A review of a small binder against the Circadian clock-controlled protein of Ooceraea biroi

The target was the Circadian clock-controlled protein from the ant Ooceraea biroi, in a sequence that may cover only one domain of it. The binder was a single chain of 66 residues. No complex was made or measured: every structure, contact and ranking here was computed, so each outcome is a prediction.

Target sequence: MYKLRKRSPNSVDPMLYKADLNLYSGILKYLSVLERYGDATLTYDGRILKMDVGFVFKFLQVTYNYILKMGLFDLNGRILATTKDVRSKISVMFNTTEYTLGLNKLEIQTPGRIKVILKNKNGGTDWINTAIANIIIPFLQSTITSNVQIQATNAIRMYFNEINRIIVPHKVFPGIFENQLLKCT
Starting binder sequence: MPDKSIKIYFVRMPKFKTREEMQAWVDKFVKEYGGPDPDEPVIVLPLEAFFDFLAHLAKLNKLDLN

Structure prediction before any mutation:
């Protein structure tokens, strides 16, 4: 992480030029393309049933628009970033007293390799495309990780809410369930 | 996905013999020139890269057309 501050007040130095690279309209695709991996583990403490499961995102794609501003010039274009085999671990809890599913934890591996392709409106800037790609890779690694975490967490919790509505009817009919247990005794 | 703004500084650099020497110089530049914002990432490039970009843009029609 780098910081910049003003130079001394009396310094006049034309050897420094600035540019701004702005990324916007980012889209993350293929979050639903998952494969299960590894062993699932299951533990129970008498009230909470906990399951840990591994998933791999076989392919993730991010697109951004970009503007590089340098003095009076703007260079506009699109960024296509892809990564493969991003592993995650999901920890799920089932409360056997409440009959509710909950997401305990979602861990996602930071992507190690990101393939970046840039296309700009002016064309023919392979050197500049390489420079921009190198600049944005650390941001993409962090942003993919955090955004997959957020979006997958939200999707899983919405799915669990749907399931919990179905399970909750067992709480609405406790007399039926208790009557069955009493009949067996 | 979030929007991101990345600041790039083009600065005159001495010649470096090793990657480690270059990284040390860049770290010193950022420390001396950086502002009070420790969380804002910045990119430092050699000044020649700025002029190479401008020359390429001029070739493409923006700076030096008759």
């Amino acid at each position: 992480m780098y910081k910049l501050r003003k130079r001394s007040p009396n310094s006049v130095d034309p050897m420094l030029y600035k540019a701004d690279l702005n990324l916007y309209s980012g889209i993350l695709k293929y979050l639903s393309v998952l494969e299960r991996y590894g062993d699932a583990t299951l533990t129970y403490d008498g009230r909470i049933l906990k399951m840990d499961v591994g998933f791999v995102f076989k392919f993730l794609q991010v697109t951004y628009n970009y503007i590089l501003k340098m003095g009076l010039f703007d260079l506009n274009g699109r960024i296509l970033a892809t990564t493969k085999d991003v592993r995650s671990k999901i920890s799920v809890m089932f409360n056997t007293t409440e009959y509710t599913l909950g997401l305990n934890k979602l861990e996602i591996q930071t992507p190690g390799r990101i393939k970046v392709i840039l296309k700009n409106k002016n064309g023919g800037t392979d050197w500049i495309n390489t420079a921009i790609a190198n600049i944005i890779i650390p941001f993409l690694q962090s942003t993919i990780t955090s955004n997959v975490q957020i979006q997958a967490t939200n999707a899983i919790r919405m799915y669990f809410n749907e399931i919990n509505r179905i399970i909750v009817p067992h709480k609405v009919f406790p007399g039926i369930f208790e009557n069955q247990l009493l009949k067996c005794t | 996905m979030p929007d991101k703004s990345i600041k790039i500084y083009f600065v005159r650099m001495p010649k470096f013999k090793t990657r480690e020497e270059m990284q040390a110089w860049v770290d010193k530049f950022v420390k001396e020139y950086g502002g009070p914002d420790p969380d804002e990432p910045v990119i430092v490039l050699p000044l020649e890269a700025f002029f190479d970009f401008l020359a390429h843009l001029a070739k493409l029609n923006k700076l030096d057309l008759n």

The site combined an open strand edge with a greasy surface. The binder's first strand, residues 4 to 11, lay along the target strand from Tyr17 to Tyr24 and paired with it backbone to backbone. The binder's second helix, from about Leu47 to Leu60, covered target residues Met70, Phe73 and Trp127. Binder Met1 sat among target Ile27, Leu28, Val62, Tyr64 and Thr143. Each step below changed the best design so far and was compared with it.

1. Step 1 made two changes, G35Q in a loop and L60N on the second helix. If tested, the pair should come out level with the best design so far, which was kept. Binder Gly35 had only grazed target Lys3 and Arg5, and Gln35 held nothing steadily. Leu60 had rested on target Thr125, and Asn60 lost that contact, probably because its side chain is more polar. The pose also shifted, with binder Phe53 reaching target Phe73 while binder Tyr33 left target Arg7.

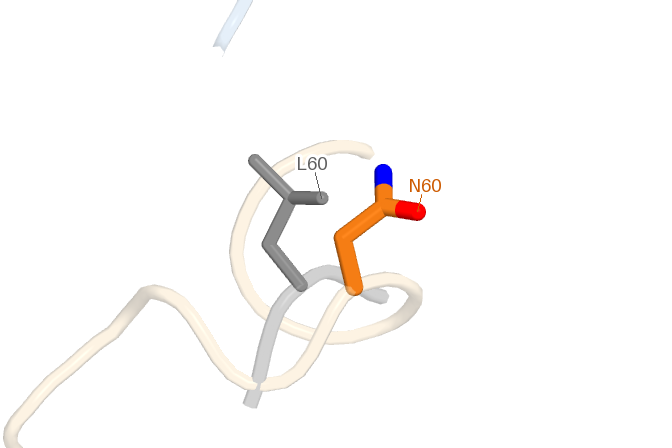
Close-up of L60N, with the old side chain in gray and the new one in orange; no target residue, which would be blue, is close enough to be drawn. Here and below, any dashes link polar atoms that lie close in one sampled model; a bond that most other predictions lack is treated as absent in the text.

2. Step 2 combined I6L on the first strand with D27N on the first helix. With both in place, the complex was predicted to form as readily as before, and the best design so far stayed unchanged. Leu6 kept the backbone pairing with target Leu21 and its packing there, but lost Ile6's contact with target Ile135. Both residues are greasy and similar in size, which may be why little changed. Residue 27 touched nothing steadily in either form.

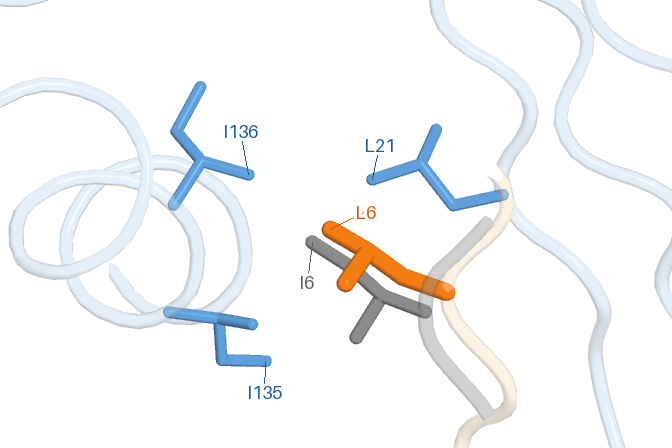
Close-up of I6L beside target Leu21, Ile135 and Ile136.

3. Step 3 brought together D27A, D37S and I43L. Predicted affinity for the target was similar to that of the best design so far, which was carried on. Binder residues 27 and 37 had no steady contact before or after. On the second strand, Leu43 packed against target Ile135 just as Ile43 had, a swap of one greasy side chain for another that the site seemed to accept.

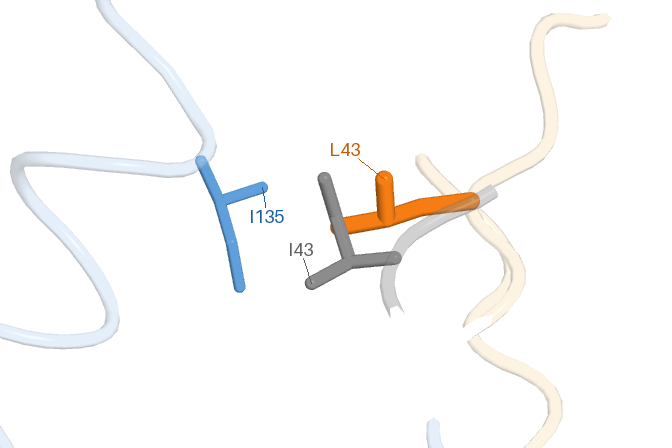
Close-up of I43L beside target Ile135.

4. Step 4 paired Y33N on the first helix with F53M on the second. If tested, this variant should come out level with the best design so far, which was retained. Asn33 lost Tyr33's contact with target Arg7. Phe53 had packed on target Leu68, Met70 and Ile128; Met53 held Met70 and picked up Trp127. Nearby, binder His56 gained a hydrogen bond to target Trp127 and binder Leu57 reached target Leu75. Methionine is also greasy, which probably helped it stay in this patch.

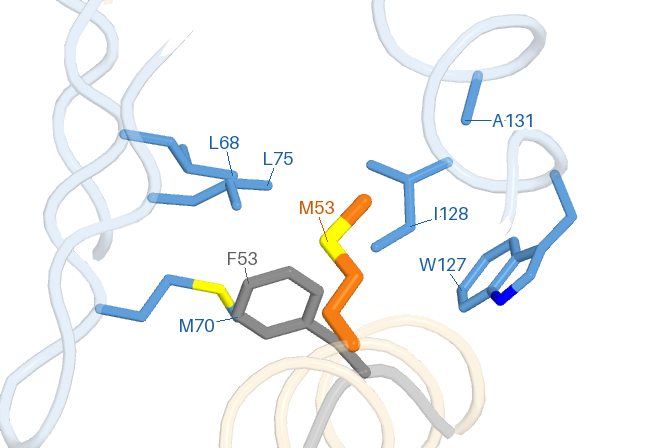
Close-up of F53M beside target Leu68, Met70, Leu75, Trp127, Ile128 and Ala131.

5. Step 5 made three changes: M1K at the start of the chain, Y33F on the first helix and L57S on the second. The complex was predicted to form as readily as with the best design so far, which did not change. Lys1 left the greasy pocket that Met1 had filled and only grazed target Tyr24, plausibly because a charged side chain fits poorly there. Phe33 lost target Arg7, while Ser57 stayed on target Phe73. The pose shifted: binder Pro2 gave up its backbone hydrogen bond to target Tyr64 and packed on Asn22 and Tyr24, and binder Asp3 paired with the backbone of target Leu23. Those gains may have offset the loss at Met1.

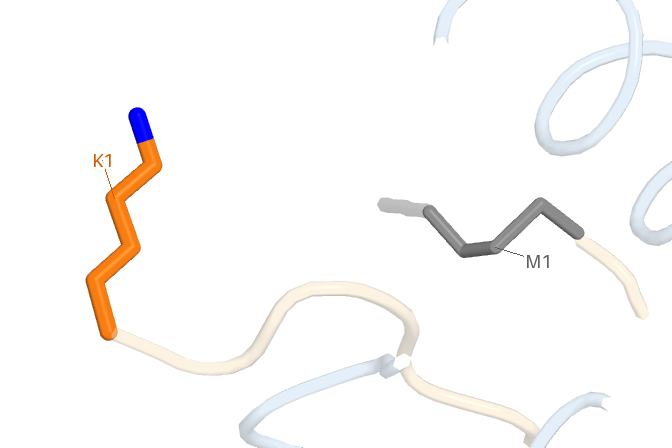
Close-up of M1K, with no target residue close enough to be drawn.

6. Step 6 made one change, F50Y, on the second helix. Predicted affinity was higher than for the best design so far, and Tyr50 was carried forward. Phe50 had packed on target Tyr17 and Met70, and Tyr50 did the same, keeping the aromatic ring and adding a hydroxyl. Around it, binder Leu57 gained target Met70 and Leu75, and binder Asn61 gained Phe73, while binder Tyr33 lost Arg7. The added neighboring contacts may account for the gain, though residue 50's own contacts do not.

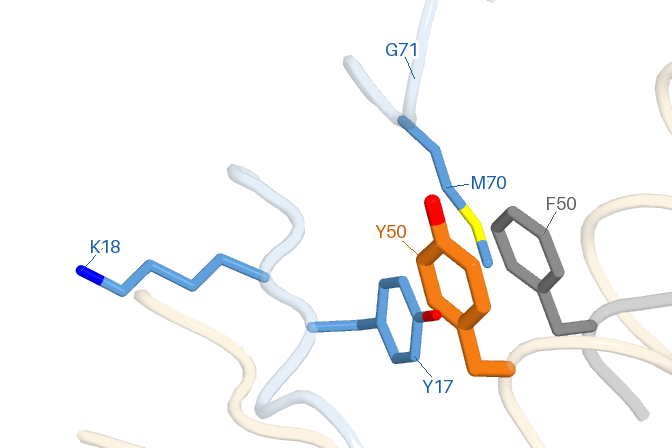
Close-up of F50Y beside target Tyr17, Lys18, Met70 and Gly71.

7. Step 7 joined D3Y, near the start of the chain, to F53L on the second helix. If tested, the pair should come out level with the best design so far, which was kept. Asp3 had packed on target Tyr24 and made a hydrogen bond to the backbone of Ser25; Tyr3 kept Tyr24 and bonded to Asn22 instead. Leu53 held target Met70 and Trp127 but lost Ile128 and Ala131, as might be expected of a smaller side chain. Binder Phe10 also lost Met70.

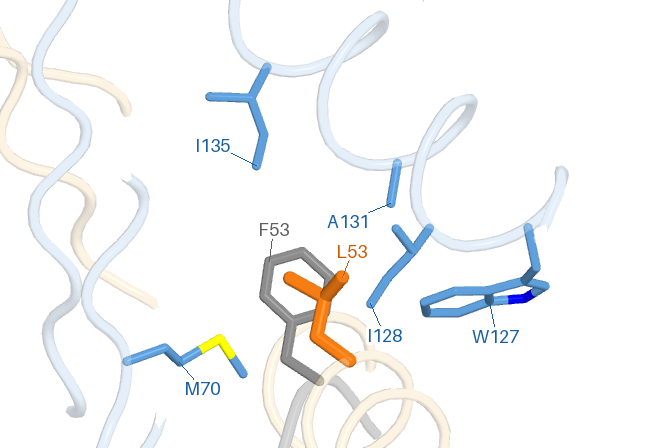
Close-up of F53L beside target Met70, Trp127, Ile128, Ala131 and Ile135.

8. Step 8 combined Y33R on the first helix with F51M on the second. The complex was predicted to form as readily as before, so the best design so far stood. Tyr33 had no steady contact in this background, and Arg33 only brushed target Leu16. Met51 lost Phe51's packing on target Tyr17, perhaps for want of an aromatic ring, and binder Phe29 came away from Leu16. These losses carried no visible predicted cost.

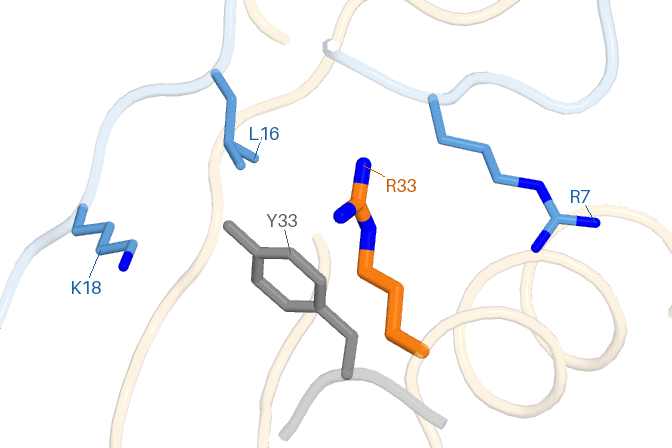
Close-up of Y33R beside target Arg7, Leu16 and Lys18.

9. Step 9 made two changes on the first strand, K4L and I8V. Predicted affinity was higher than for the best design so far, and both were carried forward. Leu4 kept the backbone pairing with target Leu23 and the packing on it; a greasy side chain probably suits that neighbor better than a charged one. Val8 kept its pairing with target Ala19 but, being smaller, lost Ile135. Binder Met1 gained Ile144, and binder Phe53 lost Ile128. The changes came together, so neither can be credited alone.

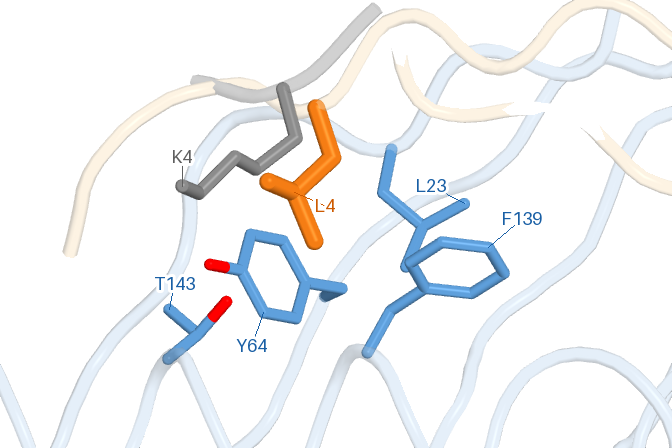
Close-up of K4L beside target Leu23, Tyr64, Phe139 and Thr143.

10. Step 10 brought in Y9F, Y33N and L57F. If tested, this variant should come out level with the best design so far, which was retained. Phe9 packed on target Leu16 and Lys18 as Tyr9 had, so the hydroxyl seemed dispensable there. Residue 33 had no steady contact either way. Phe57 kept target Phe73 and Leu75 but lost Met70, while binder Tyr50 gained a hydrogen bond to the backbone of Met70.

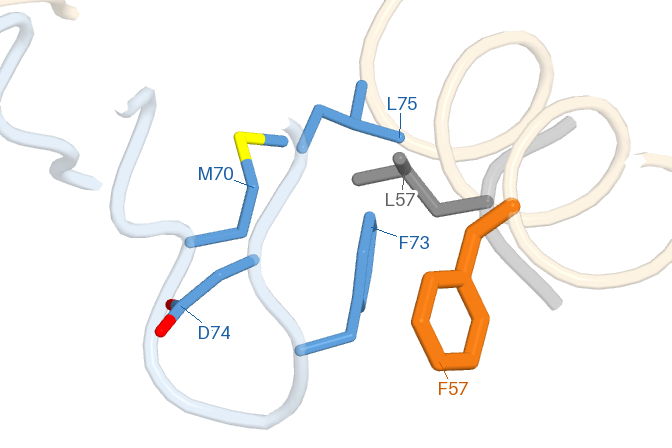
Close-up of L57F beside target Met70, Phe73, Asp74 and Leu75.

11. Step 11 made the single change K7R on the first strand. The complex was predicted to form as readily as with the best design so far, which stayed in place. Arg7 kept Lys7's salt bridge with target Asp20 and also packed on target Lys18. That put two positive charges close together, which may have canceled any benefit from the extra packing.

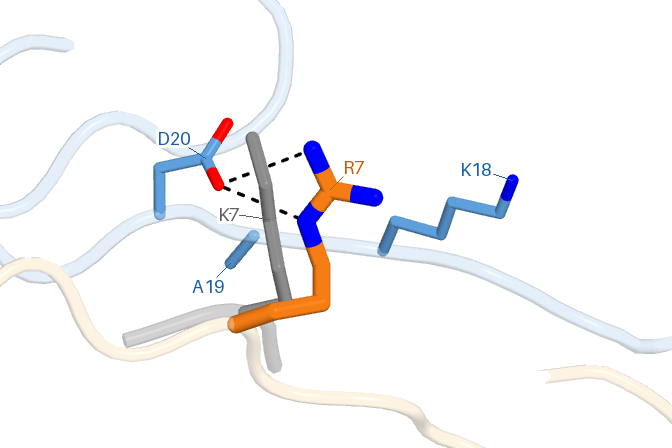
Close-up of K7R beside target Lys18, Ala19 and Asp20.

12. Step 12 paired P41N in a loop with F53R on the second helix. Predicted affinity was lower than for the best design so far, and neither change was kept. Asn41 lost Pro41's contact with target Phe139. Arg53 held target Met70 and Trp127 and reached Leu75, but lost Leu68 and Ala131; a positive charge is a likely misfit in so greasy a patch. The pose shifted too, and binder Met1 lost Ile144. The two changes were not separated.

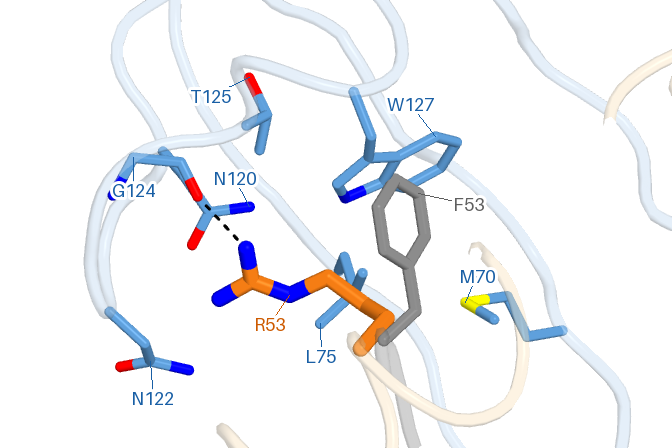
Close-up of F53R beside target Met70, Leu75, Asn120, Asn122, Gly124, Thr125 and Trp127.

13. Step 13 combined K7R, V8I and K28E, the second of which restored the starting residue. If tested, this variant should come out ahead of the best design so far, and all three were carried forward. Arg7 again bridged to target Asp20 and packed on Lys18, while Ile8 kept Val8's pairing with Ala19. Residue 28, on the first helix, had no steady contact in either form. Binder Met1 lost its backbone pairing with Gly26, and binder Ile43 lost Phe139. The contacts do not explain the gain, and K7R alone had only drawn level.

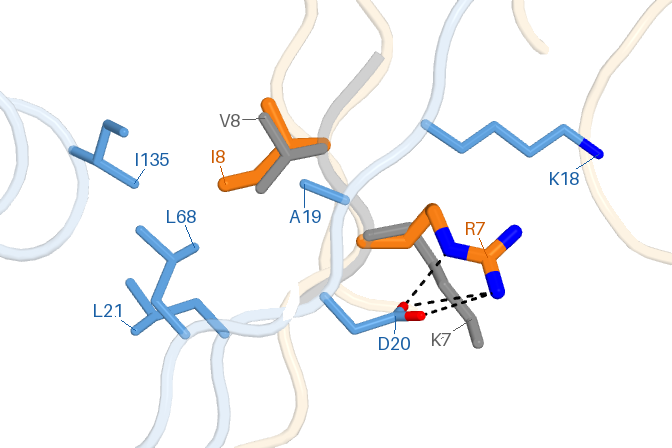
Close-up of V8I and K7R beside target Lys18, Ala19, Asp20, Leu21, Leu68 and Ile135.

14. Step 14 made two loop changes, R12E and K62L. The complex was predicted to form less readily than with the best design so far, which was kept. Glu12 grazed target Met15 just as Arg12 had, and residue 62 touched nothing steadily before or after. Binder Ile43 even gained Phe139, and binder Leu60 gained Thr125. The contacts therefore do not explain the setback.

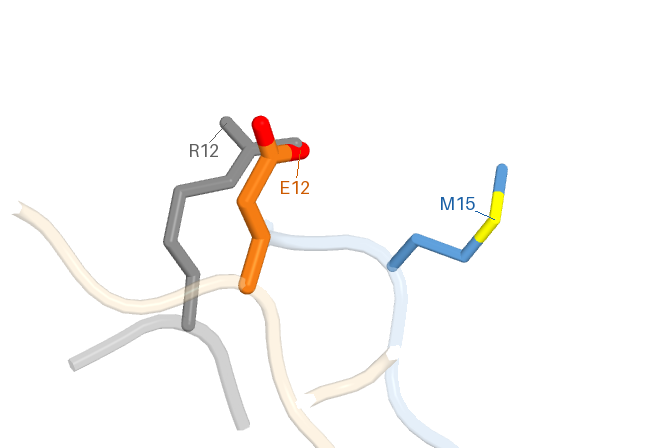
Close-up of R12E beside target Met15.

15. Step 15 paired H56N on the second helix with K62L in the loop after it. Predicted affinity was lower than for the best design so far, which remained. His56 had packed on target Thr125, Trp127 and Ile128, whereas Asn56 held only Trp127, perhaps because it is smaller and lacks an aromatic ring. Other binder residues gained contacts, including Leu57 on Ile128. K62L was present again, so the loss cannot be pinned on H56N.

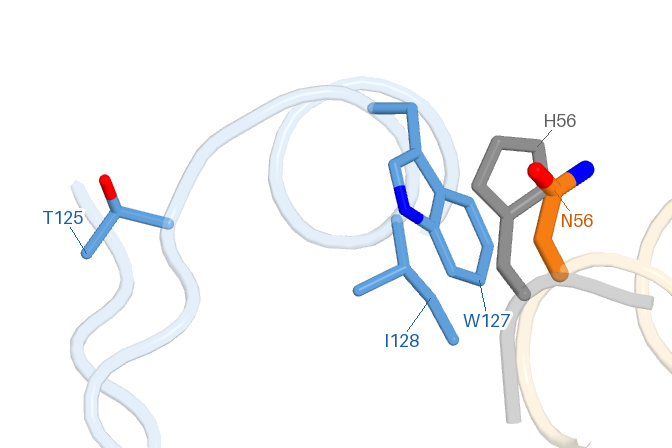
Close-up of H56N beside target Thr125, Trp127 and Ile128.

16. Step 16 joined P41F in the loop to H56I on the second helix. If tested, it should come out well behind the best design so far, which was left as it was. Phe41 still packed on target Phe139, and Ile56 kept Trp127 and Ile128 but lost Thr125. Farther off, binder Leu47 lost Met15, and binder Asp52 and Phe53 both lost Trp127. The bulkier residue 41 may have disturbed the helix, but the two changes were not tested apart.

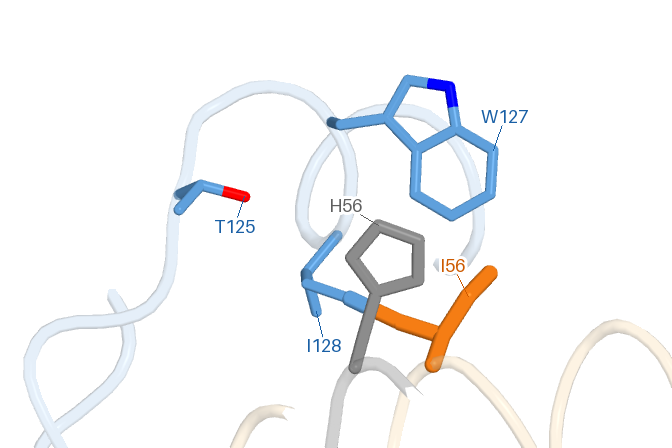
Close-up of H56I beside target Thr125, Trp127 and Ile128.

The best design overall was the one from step 13, predicted to be far better than the start. It differs from the start by K4L, K7R, K28E and F50Y.

Final binder sequence: MPDLSIRIYFVRMPKFKTREEMQAWVDEFVKEYGGPDPDEPVIVLPLEAYFDFLAHLAKLNKLDLN

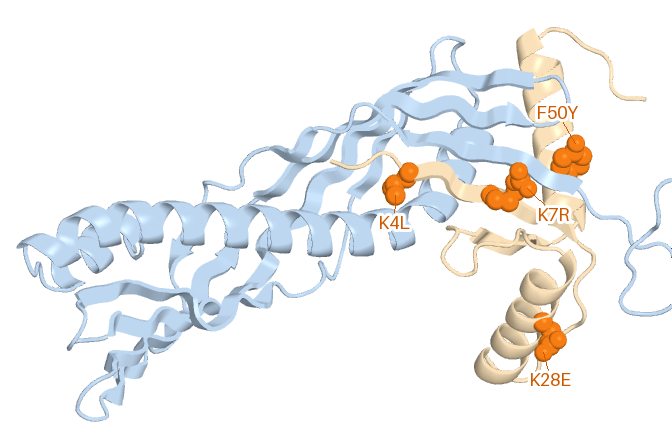
The whole final complex, with the target in pale blue, the binder in pale orange and the side chains that differ from the start as orange spheres.

What this target wants, as far as the predictions go, is a strand laid along its Tyr17 to Tyr24 edge and a greasy, partly aromatic helix over Met70, Phe73 and Trp127. On the strand, they favor a greasy residue at binder positions 4, 6 and 8, and a positive one at 7 to meet target Asp20. On the helix, Tyr50 is the clearest lesson, since that change was made alone and came out ahead. Position 53 accepted methionine and leucine, but the one variant with arginine fell behind, in company with P41N. His56 and Pro41 are best left alone: every variant that changed either fell behind, though always with another change present. K62L and R12E are also best avoided, with the same doubt. Position 33 tolerated everything tried, so it is a poor place to look for gains. Met1 fills a greasy pocket, yet a variant with lysine there drew level after the pose shifted, so its importance remains unsettled.